The surface we want to cover belongs to a BrnT family toxin from Pseudomonadota. It consists of a C-terminal helix, a neighbouring turn between strands, and an acidic loop.

Here is the target: MYVMFDPVKDVANLAKHGVALSFAEALEWAESWVWMDVRRDYGEDRQCALVPNGQRLYFVAFVDRGEVRRVISLRKANQREVKIYVDNN

And here is our starting minibinder, 92 residues long: SRLKRLLARNEATQKEVHILKDEKELEEARAQLAFAISQLRRKIAELEAADEDDDSDDEGEEGSPAGRTMRMIFLIAALLARYRRKIREARQ

Predicted complex (target, then binder):
Amino acid sequence: MYVMFDPVKDVANLAKHGVALSFAEALEWAESWVWMDVRRDYGEDRQCALVPNGQRLYFVAFVDRGEVRRVISLRKANQREVKIYVDNN
Amino acid sequence: SRLKRLLARNEATQKEVHILKDEKELEEARAQLAFAISQLRRKIAELEAADEDDDSDDEGEEGSPAGRTMRMIFLIAALLARYRRKIREARQ
């Protein structure tokens, strides 16, 4: 699995959330909690995940195409999302 | 309570770790699950002695006691997810 991202979105994500999209490469995806993003009709199969990295949990929006994972958004999970992760694992 | 549910899940997983075939991985899993179970039991005993509930919606700050407890619970849940996945893979 290879992480990719749009450089324009990377700049925006870093400005908004303080985290570069490239950080998705360091996430522990094997321990992720993943669901389909049905908030809108995106015209593609967007997914959301809660993914750990060491002592912190992250929220990621992404689209998979074969072995390529295109990361759209990445931020630290809030406490409600941490509770969800704990309760489902 | 959340702590008691997590403890039960860790205890159940501890009983299944023998399914892991790699001796090094099995020994690590045993040690980490035993430590996690010990931490959960200690915290549950603390809360019961203080007559407190771990299901509170208190979202205390990261440095607070409530915040540190939530971080411990998160770390144990992530550890459990890892070993449940590895056991599932070993059964295939």

The binder's helix 3 lies across this surface, with F74 settled among target P52, Q55, R56, L57, V82 and Y85, while helix 1 and a loop supply flanking contacts. All structures and binding outcomes here are computed predictions, not laboratory measurements. Each variant is built on, and compared with, the best design so far, which we'll call the current lead.

## Variant 1: L75A

We begin with L75A, which is predicted to be harmful. This helix 3 leucine rests against target Q55, and with alanine the model cannot place the binder reliably. A methyl group is probably too short to cover the glutamine.

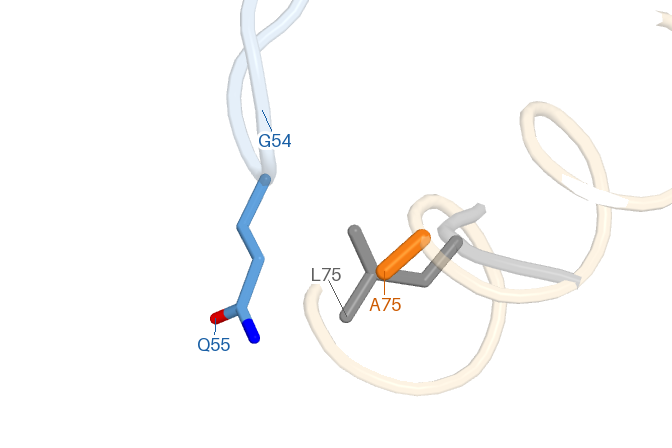
L75A beside target G54 and Q55, with the old side chain gray, the new one orange and target residues blue. Throughout, dashed lines are the polar contacts of just the one model drawn; a bond that most other predictions lack is treated as absent in the text.

## Variant 2: E59Y

With E59Y, predicted affinity is far lower. The loop glutamate lies against target Q79, whereas the tyrosine version has no dependable bound structure. A bulky, neutral ring may fit this polar spot poorly.

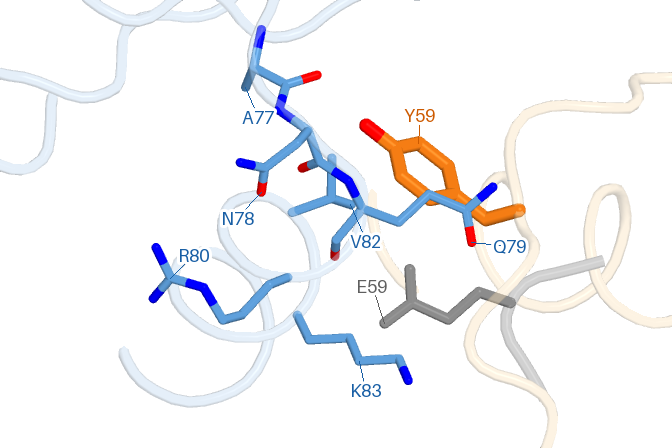
E59Y overlaid on the earlier pose, near target N78, Q79 and R80.

## Variant 3: R82A

R82A underperforms badly in silico. From helix 3, the arginine reaches target E31 in the acidic loop. Alanine gives up both length and positive charge, which may be why the binder's placement becomes uncertain.

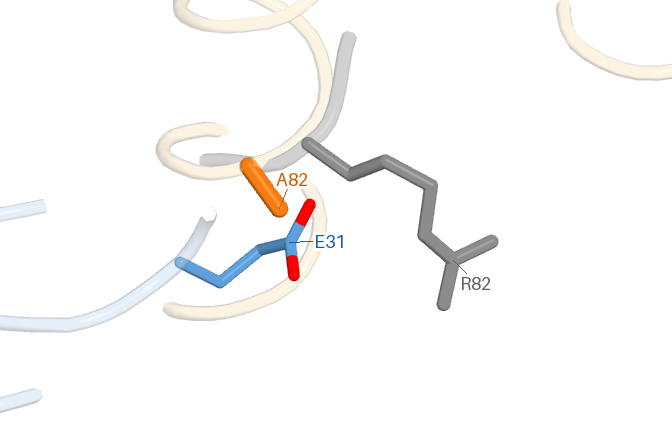
R82A overlaid on the earlier pose, beside target E31.

## Variant 4: R9H+E62D+R85M

Together, R9H+E62D+R85M are predicted to diminish binding sharply. In the lead, R9 on helix 1 hydrogen-bonds to the target backbone at V86 and N89, while binder E62 and R85 form salt bridges with target R56 and E31, respectively. The substitutions shorten reach or remove charge, and no convincing complex emerges, but we cannot single out a culprit.

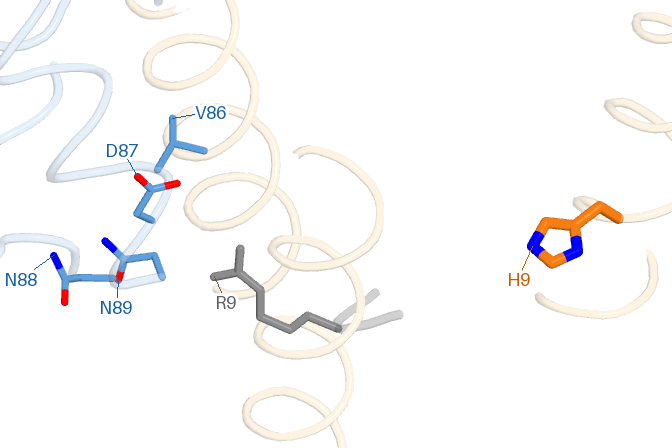
R9H overlaid on the earlier pose, with target V86, D87, N88 and N89.

## Variant 5: G60F

G60F is predicted to boost binding and becomes the current lead. The loop glycine had no lasting contact; phenylalanine leans on target Q79 and adds a backbone hydrogen bond to it. The ring offers surface to bury, and replacing glycine may also steady the loop.

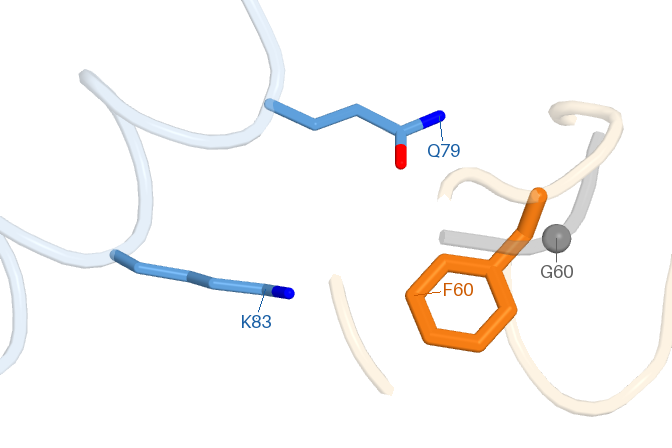
G60F with target Q79 and K83.

## Variant 6: R82H

By the model, R82H is far less likely to bind. In this lead, the arginine touches target E31 and also forms a salt bridge with target E28. Histidine, shorter and mostly neutral, leaves the docking unresolved, as alanine did. Both results suggest that this acidic patch prefers a long, positive side chain.

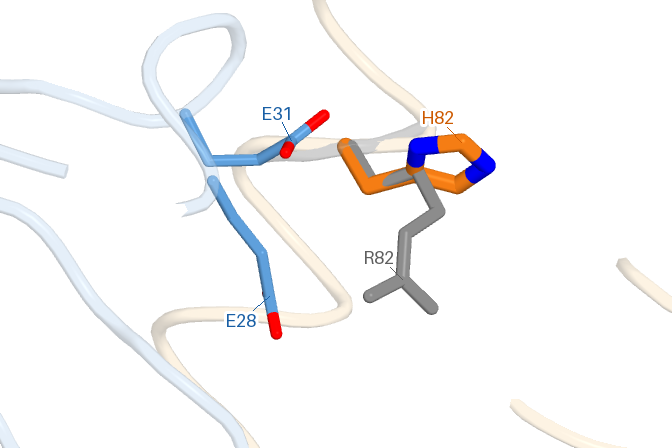
R82H overlaid on the earlier pose, near target E28 and E31.

## Variant 7: D58E

D58E outperforms the current lead in silico, so we carry it forward. The loop aspartate only grazed target Q79 and K83; glutamate brings a backbone hydrogen bond to that lysine, perhaps by shifting the loop. Elsewhere, binder R82 loses its bridge to target E28. Binder R71 loses a hydrogen bond to target Q55, but also escapes the like charge of target R56.

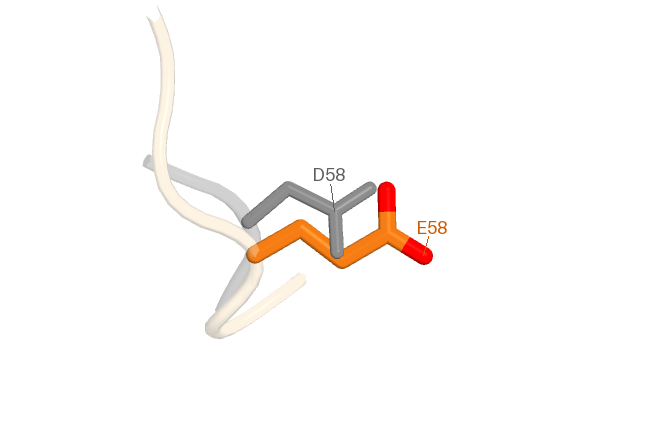
D58E, with no target residue close enough to draw.

## Variant 8: F60Y+A81L+R82H

The combination F60Y+A81L+R82H is predicted to be very harmful. It adds a hydroxyl beside target Q79, enlarges an alanine lying against target E31 and N89, and removes an arginine from the acidic patch. No trustworthy complex results. R82H was damaging alone and could suffice here, so the other substitutions remain unjudged.

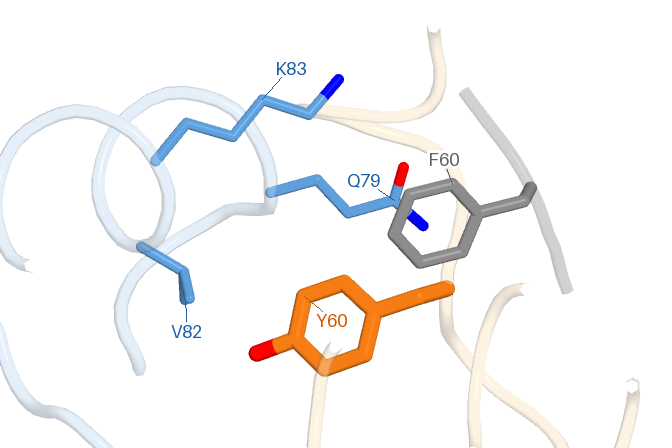
F60Y overlaid on the earlier pose, with target Q79, V82 and K83.

## Variant 9: M70L

Predicted affinity is higher with M70L, and we keep it. On helix 3, methionine met target V82 and K83; leucine retains both and adds target Q79. Its branched, less flexible side chain may fit the target helix more snugly. Binder R71 also regains its bond to target Q55, along with its proximity to target R56.

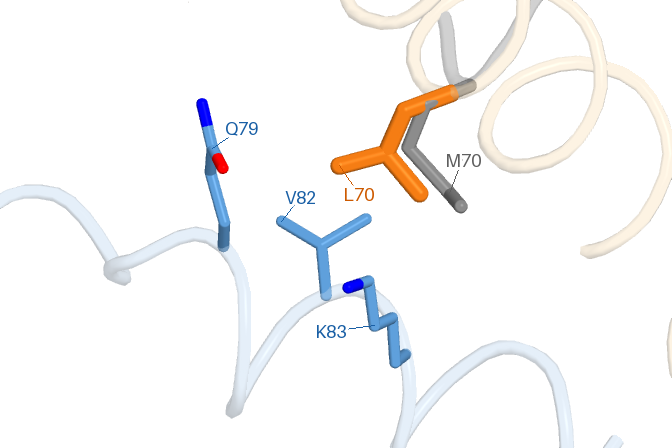
M70L with target Q79, V82 and K83.

## Variant 10: F60K+I73L+R82N

In silico, F60K+I73L+R82N underperforms by a wide margin. K60 keeps the backbone hydrogen bond but loses the ring's packing against target Q79 and K83. L73 still touches target V86, and N82 still touches target E31, though without a complementary charge. Losing the ring, the arginine or both could be responsible.

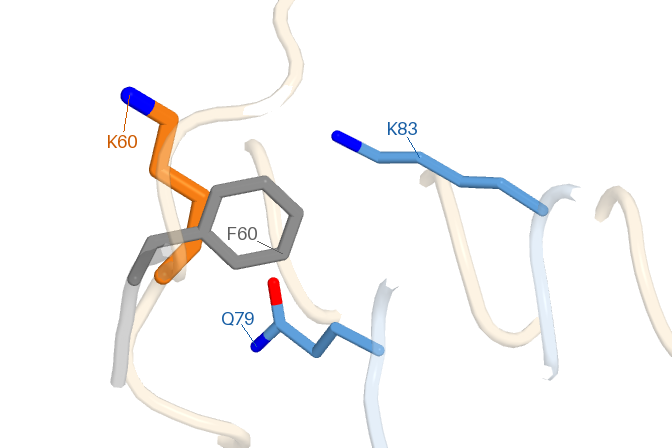
F60K beside target Q79 and K83.

## Variant 11: R2E

R2E is predicted to diminish binding severely. This helix 1 arginine lies along target K83 and V86 and forms a salt bridge with target D87. Glutamate would set acid against acid, a plausible reason why the model settles on no clear arrangement.

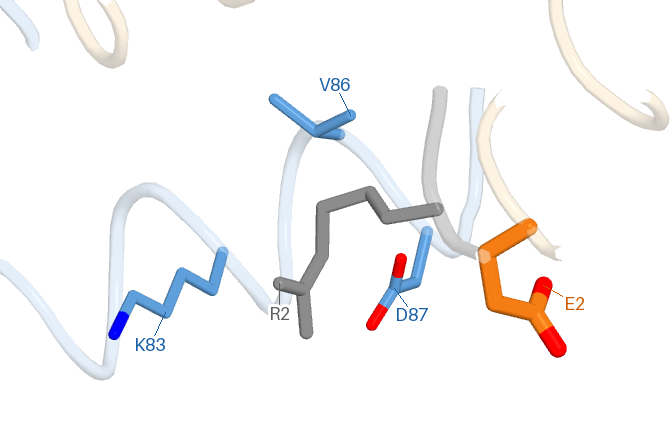
R2E overlaid on the earlier pose, near target K83, V86 and D87.

## Variant 12: L6F+R9I+A81F

With L6F+R9I+A81F, the design is much less likely to bind, by the model, and its position is uncertain. L6 only brushed target V86. Isoleucine cannot reproduce the arginine's hydrogen bonds to the target backbone, and F81 may crowd target E31 and N89. These effects cannot be separated.

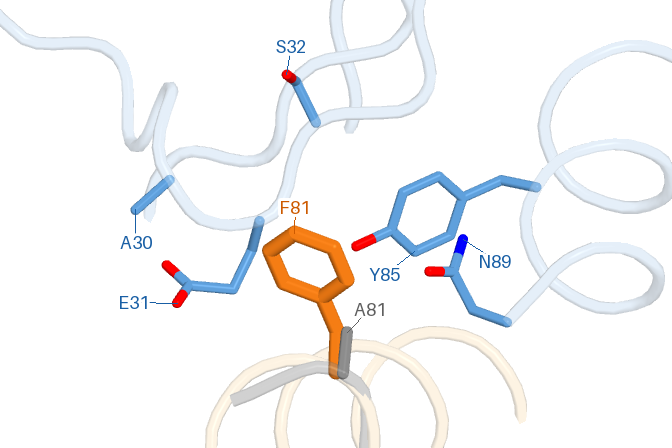
A81F overlaid on the earlier pose, among target A30, E31, Y85 and N89.

## Variant 13: L75A

L75A, now on the current lead, again gives lower predicted affinity. This time we have a complex to inspect, and alanine scarcely reaches target Q55, where leucine sat firmly. That supports our inference about length.

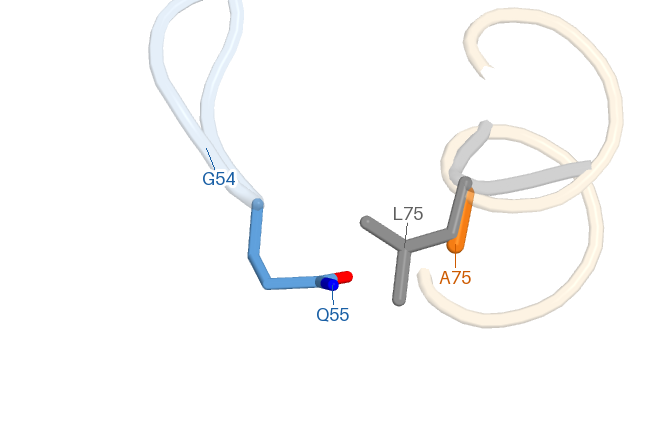
L75A next to target G54 and Q55.

## Variant 14: E58A

E58A is predicted to be harmless but no real gain, so the lead keeps its glutamate. By now E58 only skims target Q79 and K83, while alanine makes a backbone hydrogen bond to the lysine. The acidic side chain seems dispensable.

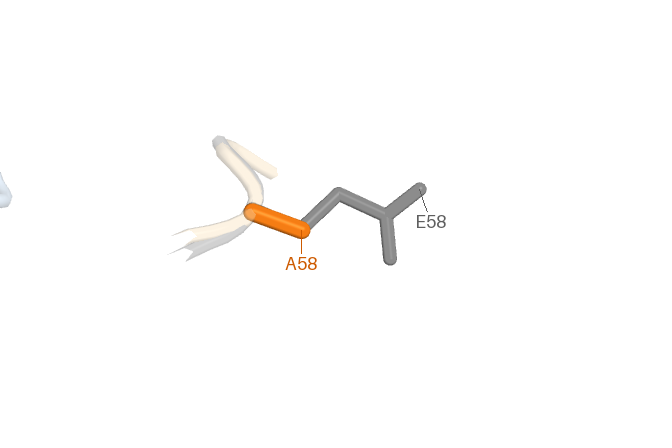
E58A, with no target residue near enough to show.

## Variant 15: I73A+L80N+E89A

I73A+L80N+E89A is predicted to be helpful, and all three helix 3 substitutions go forward. A73 preserves the contact with target V86. Where L80 hardly met target N89, asparagine hydrogen-bonds to its backbone, while binder position 89 has no steady contact before or after. Target N89 also gains a contact with binder A77 and loses its hydrogen bond from binder R9. The new amide is an appealing explanation, but no variant isolates it.

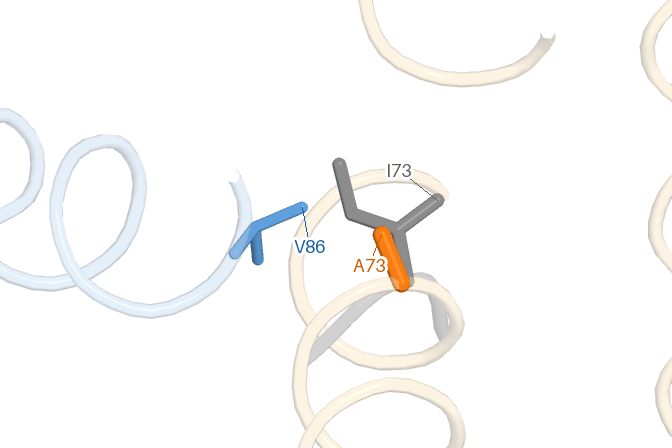
I73A beside target V86.

## Variant 16: R2F

R2F underperforms in silico. Phenylalanine keeps the contact with target V86 but forfeits target K83 and the salt bridge to target D87. Binder L6 and R9 gain contacts with target V86 and D87, respectively, apparently too little to replace the charge pair.

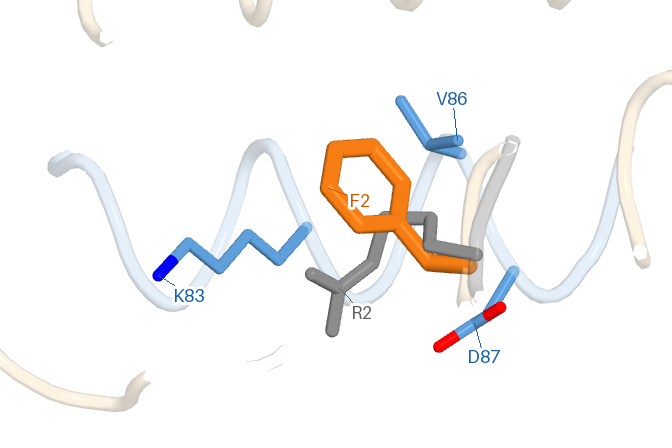
R2F with target K83, V86 and D87.

## What this target wants

The best design overall is variant 15, carrying D58E+G60F+M70L+I73A+L80N+E89A, with predicted affinity far higher than the start's.

Its sequence is: SRLKRLLARNEATQKEVHILKDEKELEEARAQLAFAISQLRRKIAELEAADEDDDSDEEFEEGSPAGRTLRMAFLIAALNARYRRKIRAARQ

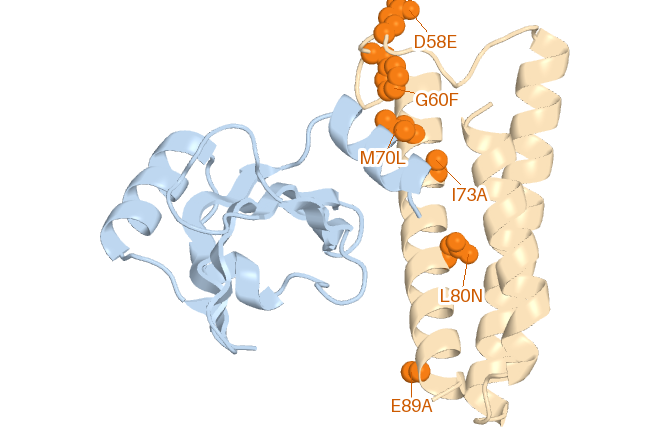
The whole final complex, with the target pale blue, the binder pale orange and side chains that differ from the start as orange spheres.

The predictions favor a hydrophobic centre: on the binder, leucine at 70 and phenylalanine at 60 against the target helix, and leucine at 75 over target Q55. Binder F74 sits at the heart of the modelled interface, though no variant tests it.

Around that centre, they favor arginine at binder position 2 for target D87, and at 82 for the acidic loop. The best design also has salt bridges from its R5, E62 and R85, and hydrogen bonds from its R9 and N80 to the target's terminal backbone, none tested individually. Binder position 58 accepts glutamate or alanine.

The predictions argue against replacing either favored arginine, trimming L75 or putting tyrosine at binder position 59. Bulk at binder position 81 also looks risky, although that evidence comes only from combined substitutions.